The target is the HK97 gp10 family phage protein from Clostridium.

Target sequence: MSNLDTMINDLQKAINYIEKEAPELLNDMAEIAKKEIQAITPVKTGRLKKSIRFSILGNKATIDSTEDYAVDVEFGHMQDERFVPVLEKMLEPKFIKGSHMFENGMNNSEVKLDRKAKAFMENLPIFK

Starting minibinder sequence: MLLFERRHGGLVVSVYRKRLPPRIVPPASPDGGPRLVIELPLAFVIAPDDDDDVFLTLVVPWRVIAEPKPPQ

Backbone model:
């Protein structure tokens, strides 16, 4: 029927447009998120901040760090019991709070990401 | 969270934000440590407006999947 044929044509048109244009969108969104994460990453050495990158694999953008201690920085960790020579005593184990730079940085990017995603979908050719 | 929804020609086009927390992923090599990873928290959907048996899911950039609704 012509209504079904029109819907299939519009769906194919939307699919073709998304396949063509979405890689640039995903790259732009991943860059925004990476920058927000970097902005709140602890800067003692700059090494962790520089290690934050994104990759685009098939249908996903992911942001990760090449530094293996990034997990401890994000979530926090227990500092083991240790002897401190200056104090001549053992310090009790304690939890070192995480910075949560990945989680909070992504949350900070939400407004910009939402705007880009909405604009992309609003401009699909099927709506024109 | 629904960010955008528009109907056109029997289709519903929408964008959702889904909260995806950071994850710990196994080492890429035996000598490496666990990796900290986060994914973009957005889902893009194009689906028939009145067809409960078929839905399409788009993830950016993603493949369009049209599947029958699972039997109850």
């Amino acid at each position: 029927m012509s209504n079904l044929d029109t819907m299939i044509n519009d769906l194919q048109k939307a699919i073709n447009y998304i396949e063509k244009e979405a890689p640039e969108l995903l790259n732009d969104m991943a860059e925004i998120a990476k920058k927000e994460i970097q902005a709140i990453t602890p800067v003692k050495t700059g090494r962790l901040k520089k290690s934050i990158r994104f990759s685009i694999l098939g249908n996903k953008a992911t942001i990760d760090s090449t530094e293996d201690y990034a997990v401890d920085v994000e979530f926090g960790h227990m500092q083991d019991e240790r002897f401190v020579p200056v104090l001549e005593k053992m310090l009790e184990p304690k939890f070192i709070k995480g910075s949560h730079m990945f989680e909070n940085g992504m949350n900070n990017s939400e407004v910009k990401l939402d705007r880009k995603a909405k604009a992309f979908m609003e401009n699909l050719p099927i709506f024109k | 969270m629904l960010l955008f929804e528009r109907r056109h020609g029997g289709l519903v086009v929408s964008v959702y934000r889904k909260r995806l927390p950071p994850r710990i992923v196994p080492p890429a090599s035996p000598d490496g440590g666990p990796r900290l990873v986060i994914e973009l928290p957005l889902a893009f959907v194009i689906a028939p407006d009145d067809d409960d048996d078929v839905f399409l899911t788009l993830v950016v950039p993603w493949r369009v999947i049209a599947e029958p609704k699972p039997p109850q």

All structures and binding effects described here are computed predictions, not measurements.

## Mutant 1: L36V

The L36V variant, modelled in complex with the target, seems to bind no differently from the starting sequence, which remains the working design. Leucine, on binder strand 4, rests against target A70, E74, F75 and F102. Valine keeps these neighbours and adds V71, so a shorter aliphatic side chain apparently serves this patch equally well.

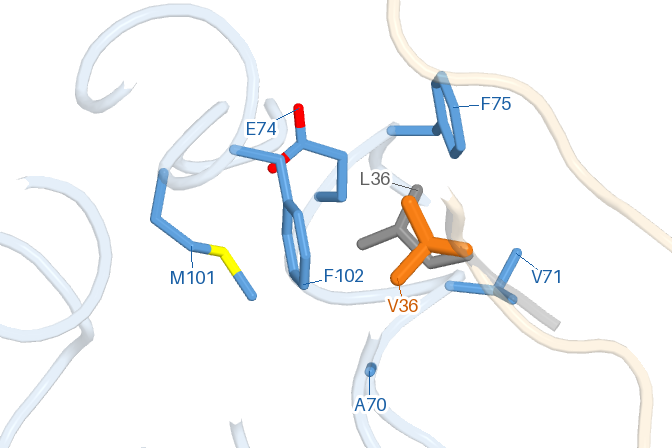
Binder L36V beside target A70, V71, E74, F75 and F102, with the old side chain gray, the new one orange and target residues blue. Dashes in these pictures mark polar contacts in a single prediction; only those that persist from model to model count as bonds in the text.

## Mutant 2: R17A+I24T+E39D

If the binder undergoes R17A+I24T+E39D, its complex is predicted to form far less readily, and the swaps are dropped. In the working design, binder R17 forms salt bridges with target E110 and D114, binder I24 touches target V71 and F75, and binder E39 pairs with target K60. The mutant cannot be placed reliably. Lost charge, reduced nonpolar surface and a shortened acid could each contribute.

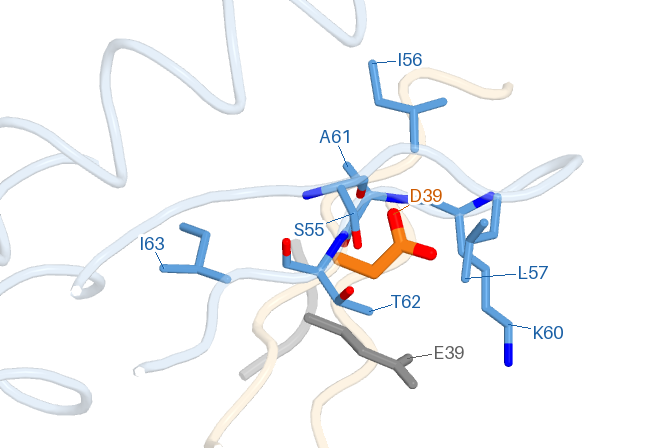
Binder E39D, laid onto the earlier pose, near target K60 and T62.

## Mutant 3: R6D+L11E+R17Q

For the binder carrying R6D+L11E+R17Q, predicted association is strongly disfavored relative to the working design, which is retained. No dependable binding geometry emerges. Acids replace binder R6, which lay against target F127, and binder L11, which met target M7, D10 and L11. Carboxylates would suit these largely nonpolar surroundings poorly, and glutamine cannot reproduce the salt bridges of binder R17, but the effects cannot be separated.

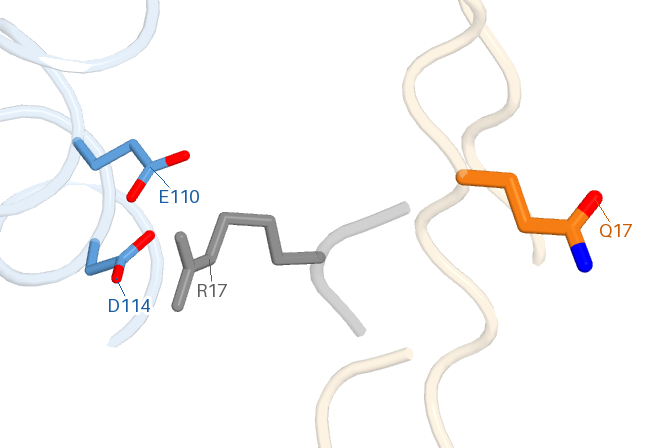
Binder R17Q, superimposed on the earlier pose, with target E110 and D114.

## Mutant 4: P61Q

Modelled with the target, the P61Q variant appears to bind about as well, and is not kept. Proline on binder strand 5 contacts target L26 and N59, whereas glutamine only grazes N59. The binder shifts, losing contacts around target A70, V71 and F102 while gaining others at E103, D114 and A117. These changes may offset one another.

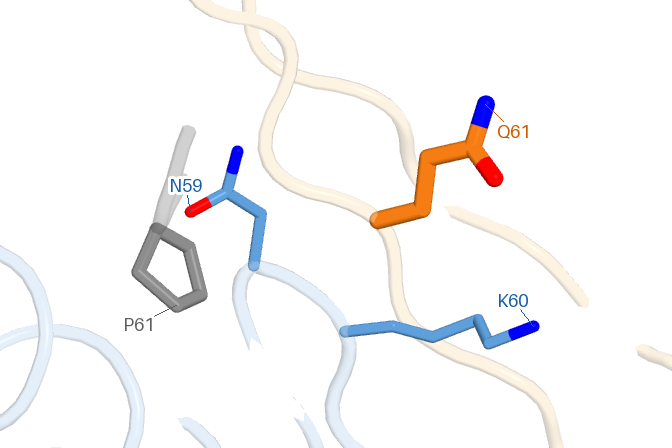
Binder P61Q near target N59 and K60, with the old binder laid onto the new pose.

## Mutant 5: L3P+R17M+L42K

With L3P+R17M+L42K, the complex is expected to form much less readily, and the set is discarded. The mutant's placement is too uncertain to assign contacts. Proline may distort strand 1, where binder L3 touched target D114; methionine lacks the charge that paired binder R17 with target E110 and D114; and lysine puts a charge where binder L42 met target M29. Any of these could be responsible.

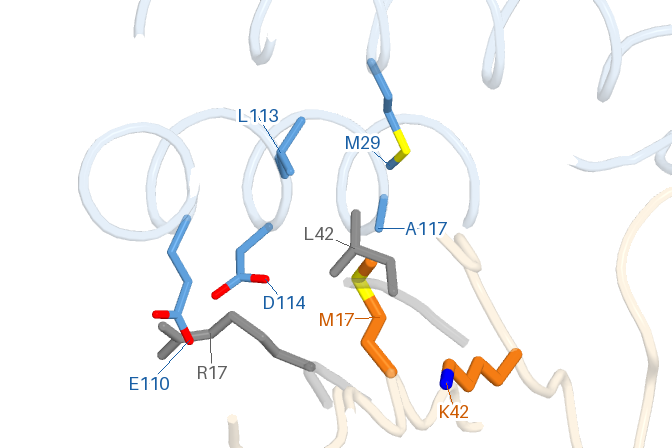
Binder R17M and L42K with target M29, E110 and D114.

## Mutant 6: P22E

For the binder carrying P22E, computed association is on par with the working design, so proline stays. This loop residue originally lies against target F102 and E103. Glutamate touches target E74, F75 and E103, bringing like charges close together. Any repulsion is apparently mild or compensated, perhaps by new contacts from binder F44 to target I18 and F120.

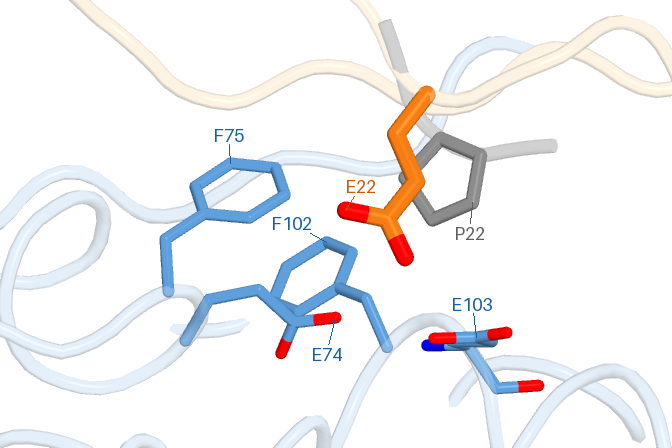
Binder P22E among target E74, F75, F102 and E103.

## Mutant 7: L36M

The modelled L36M variant is seemingly neither stronger nor weaker as a binder, and is set aside. Methionine trades target A70 for V71 while retaining E74, F75 and F102. Taken with the valine result, this suggests that the patch accepts several shapes of modestly sized nonpolar side chain.

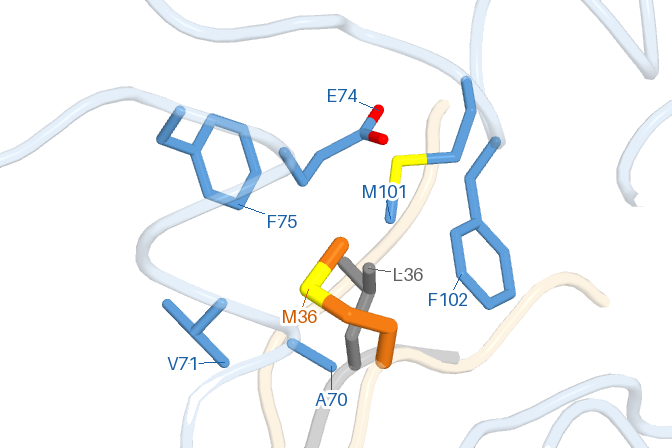
Binder L36M with target A70, V71, E74, F75 and F102.

## Mutant 8: R6Y

If the binder undergoes R6Y, its complex is predicted to form less readily, so arginine remains on strand 1. Tyrosine preserves the contact with target F127 and also reaches M121, while nearby binder F4 loses target E122. The ring may unsettle its neighbours, although the contacts do not clearly explain the decline.

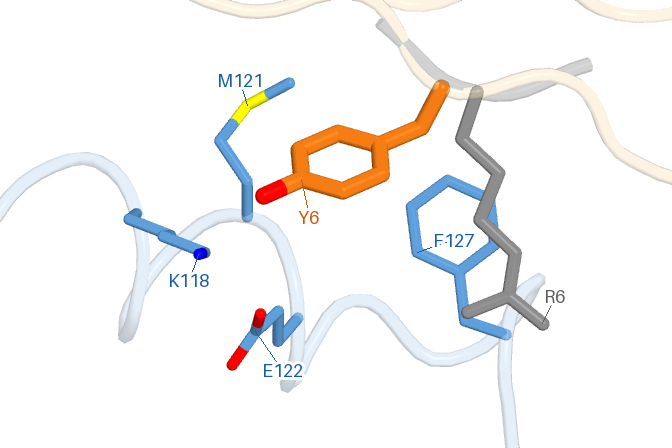
Binder R6Y near target M121, E122 and F127.

## Mutant 9: P22I

For the binder carrying P22I, predicted association is disfavored relative to the working design, and the swap is dropped. Isoleucine meets target F102 and E103 just as proline does, so these contacts offer no explanation. Nor is the loss of proline's rigidity a sufficient reason, since glutamate is tolerated here.

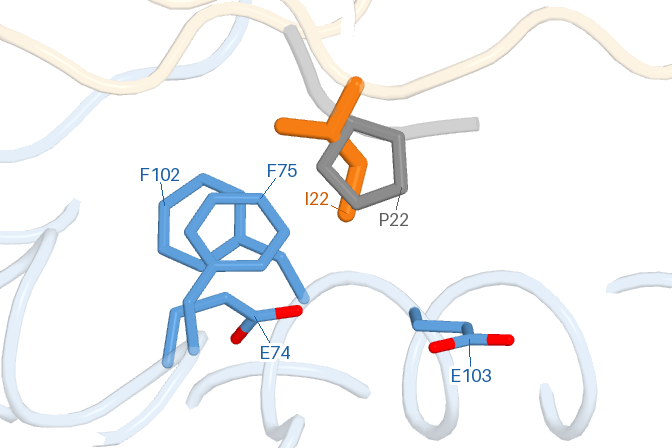
Binder P22I beside target E74, F75, F102 and E103.

## Mutant 10: F44V

The F44V variant, modelled with the target, is seemingly a far weaker binder and is rejected. Phenylalanine on binder strand 4 lies against A117 and M121 on a target helix; with valine, no trustworthy arrangement is found. The small side chain probably cannot fill the space occupied by the ring. Because the swap comes alone, it points to binder F44 as a hydrophobic anchor.

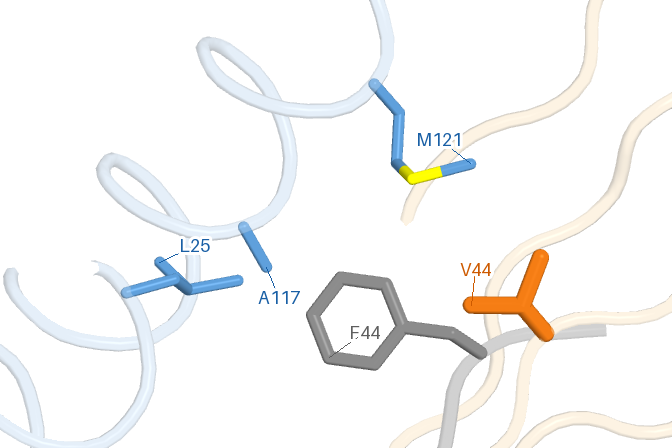
Binder F44V with target L25, A117 and M121.

## Mutant 11: I38V

After I38V, the complex is expected to form about as readily, and the working design is unchanged. Both residues, on binder strand 4, contact target I63, F102 and M106 and make a backbone hydrogen bond with I63. That bond does not require the methyl group that is lost, which may explain the tolerance.

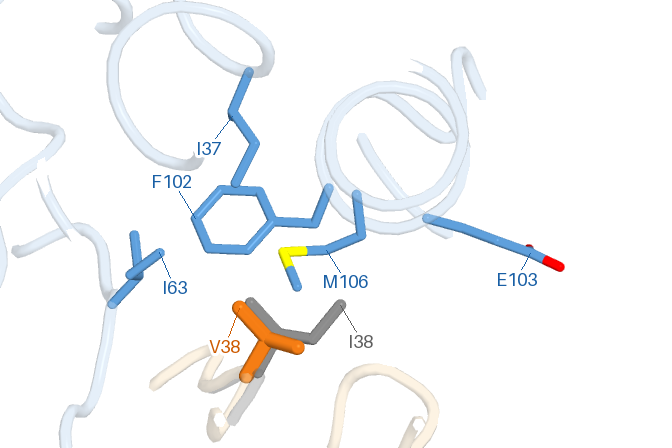
Binder I38V with target I37, I63, F102 and M106.

## Mutant 12: G33Y

For the binder carrying G33Y, modelled association is level with the working design, and glycine is retained. This loop position scarcely reaches target D68 before the swap. Tyrosine lies along target T66, E67 and D68 and hydrogen-bonds to the T66 backbone. Contacts with such a polar surface may merely repay the cost of displacing water.

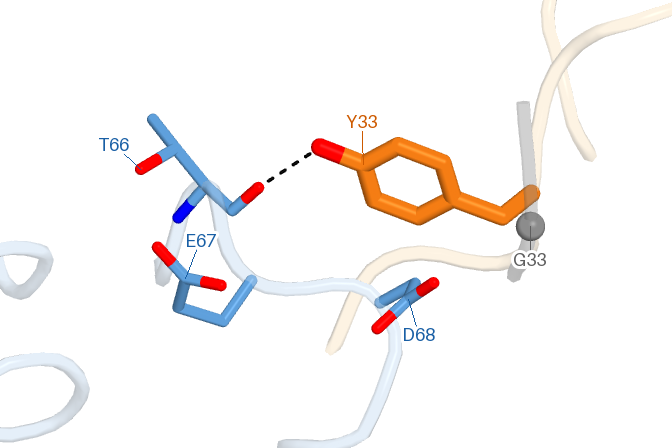
Binder G33Y alongside target T66, E67 and D68.

## Mutant 13: S14T

The S14T variant is seemingly a stronger binder in the modelled complex, and becomes the working design. Serine and threonine alike only brush target M121, so direct contact does not explain the gain. Threonine, being beta-branched, may instead steady strand 2. Nearby contacts rearrange: binder V13 gains target L124, binder R6 gains target M121, and binder L2 replaces L3 against target D114.

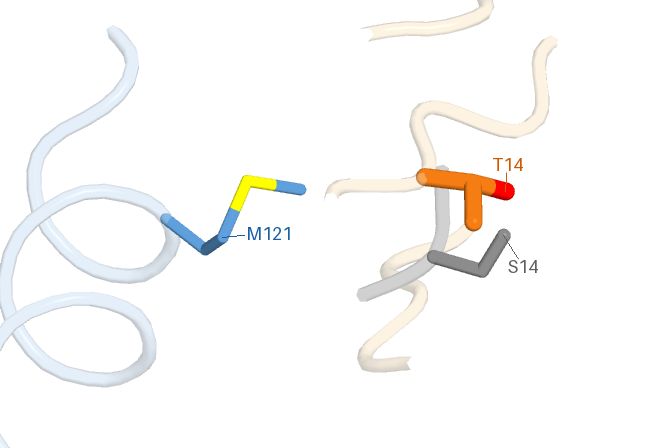
Binder S14T near target M121.

## Mutant 14: L2D

If this new working design undergoes L2D, its complex is predicted to form about as readily; the swap is not adopted. Leucine on strand 1 touches target D114, whereas aspartate has no persistent partner. Either that contact matters little or others compensate, such as binder L58 reaching target L11 and binder V60 reaching target I15 and I18.

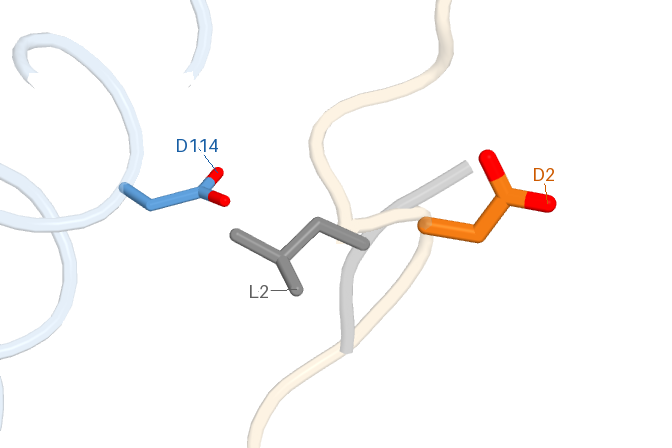
Binder L2D with target D114.

## Mutant 15: P41V

For the binder carrying P41V, predicted association is favored over the working design, and the swap joins S14T. Proline hardly engages target N59 and K60, while valine settles against K60. Valine also restores a backbone NH and prefers an extended conformation, so it plausibly helps binder strand 4 lie alongside the target's strand. Elsewhere, binder L3 regains target D114 and binder F4 regains target E122.

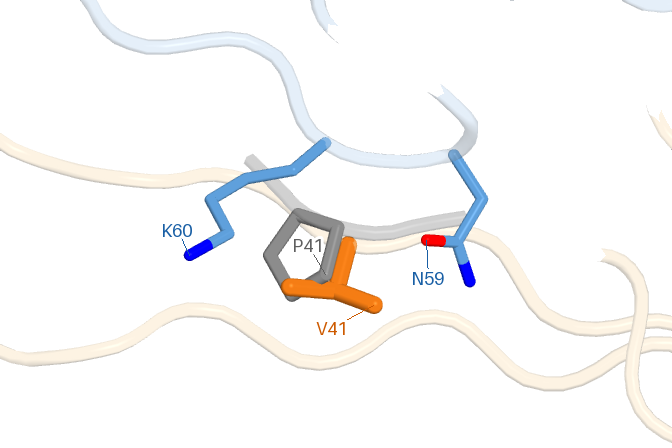
Binder P41V beside target N59 and K60.

## Mutant 16: H8K+P34Y+I38L

Modelled with the target, the H8K+P34Y+I38L variant appears to bind more strongly, and all three swaps are carried forward. On strand 1, lysine replaces histidine's hydrogen bond to target D10 with a salt bridge, keeps the bond to the target I126 backbone and gives up F127. On strand 4, tyrosine rests on target V71, which proline only skimmed, and leucine preserves isoleucine's contacts with target I63, F102 and M106. Charge pairing and added packing are plausible benefits, but no swap can be credited individually.

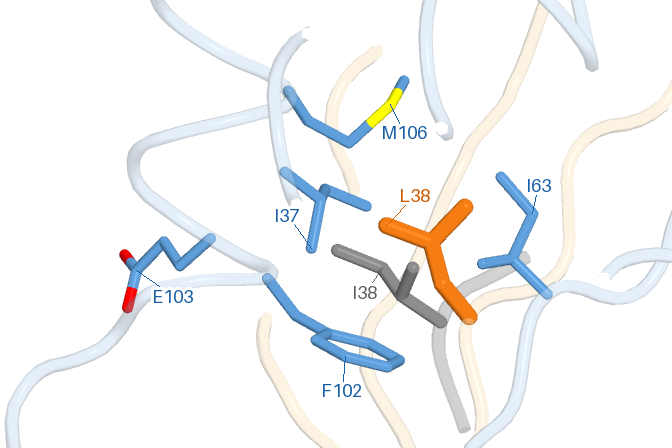
Binder I38L among target I37, I63, F102 and M106.

## Mutant 17: L3H+L11Y+L36Y

With L3H+L11Y+L36Y, the complex is expected to form less readily, so the leucines stay. Binder H3 loses leucine's contacts with target D114 and K118. Binder Y11 leaves target L11, reaches M7 and I126, and hydrogen-bonds to D10, while binder K8 loses its salt bridge to that same aspartate. Binder Y36 keeps target V71 and F102 but loses A70 and E74. Competition for target D10 and poorer packing may both contribute.

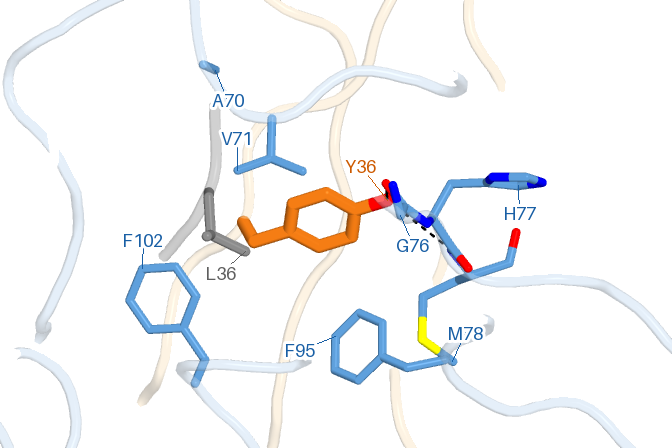
Binder L36Y with target A70, V71, F95 and F102.

## Mutant 18: R6W+V41L+K69R

For the binder carrying R6W+V41L+K69R, computed association is less favorable than for the working design, and the set is dropped. Each position keeps its partner: tryptophan meets target F127, leucine meets target K60, and the loop arginine preserves the salt bridge to target D68. Nearby, binder K8 loses its packing against target I126. The aromatic swap recalls R6Y, but the cause remains unresolved.

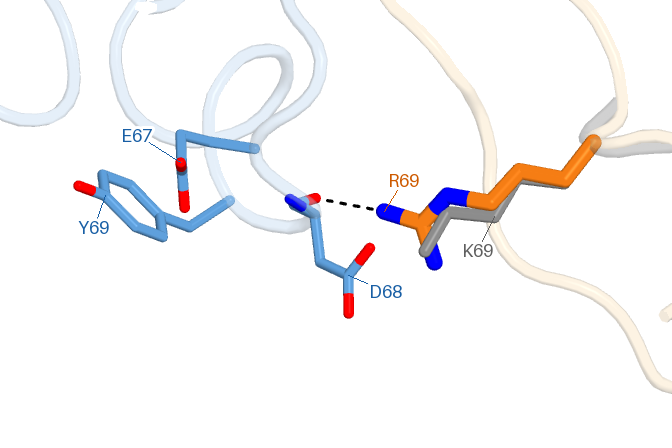
Binder K69R near target E67, D68 and Y69.

## Mutant 19: A43D

The A43D variant, modelled in the complex, seems no different as a binder and is not kept. Alanine on strand 4 makes only glancing contact with target N59, whereas aspartate hydrogen-bonds to it. The new bond may be worth little more than the bonds to water that it replaces.

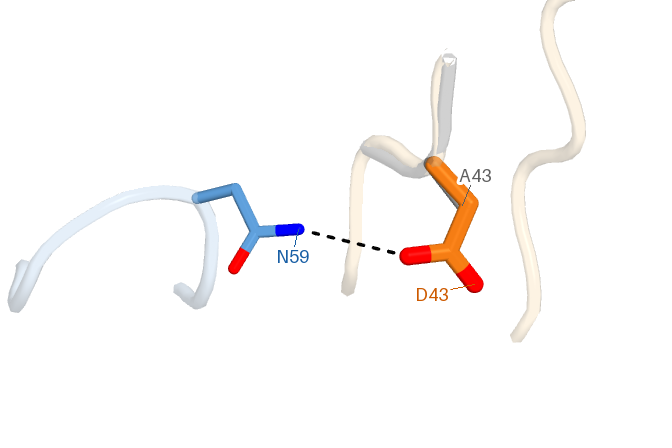
Binder A43D beside target N59.

## The resulting design

The best design overall carries H8K+S14T+P34Y+I38L+P41V. It is predicted to bind far better than the starting sequence, and its interface is modelled with confidence.

Final sequence: MLLFERRKGGLVVTVYRKRLPPRIVPPASPDGGYRLVLELVLAFVIAPDDDDDVFLTLVVPWRVIAEPKPPQ

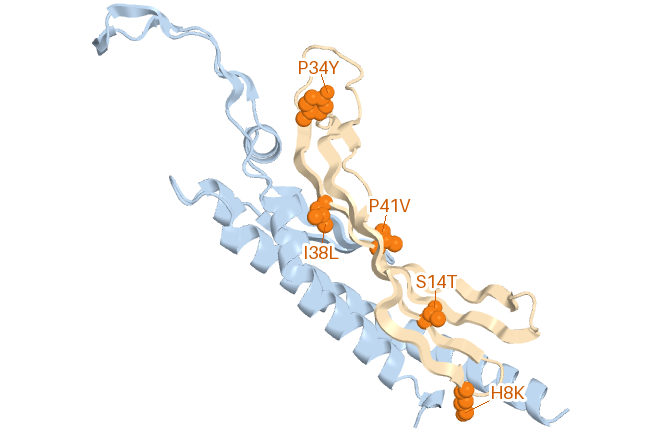
The whole final complex, with the target pale blue, the binder pale orange and side chains that differ from the start shown as orange spheres.

## What the target wants from a binder

The predictions favor an extended binder strand paired with the target's backbone: binder L38, L40 and L42 hydrogen-bond to target I63, A61 and N59, respectively. Their aliphatic side chains cover target L25, L26, M29, F102 and M106. Valine is preferred to proline at binder position 41, and threonine to serine at position 14, possibly because both support strand structure.

They also favor a large hydrophobic side chain at binder position 44, where phenylalanine finally meets target I18, A22, F120 and M121. Binder F4, V13, V15 and L58 add nonpolar cover around target M121. At binder position 36, facing target F102, leucine, valine and methionine serve about equally.

Charged residues in the favored design complement the target: binder K8 pairs with D10, R17 with E110 and D114, R19 with E103, R35 with D64, E39 with K60, and K69 with D68. Every mutant lacking binder R17 is predicted to bind far worse, so keeping it is prudent, although it is never changed alone.

The predictions argue against shrinking binder F44 to valine, and against tyrosine at position 6 or isoleucine at position 22. Less directly, they warn against charges in place of binder L11 and L42. Extra hydrogen bonds from binder positions 33 and 43 bring no evident benefit. Overall, they favor a well-formed pairing strand, an aromatic anchor among aliphatic neighbours, and complementary charges around them.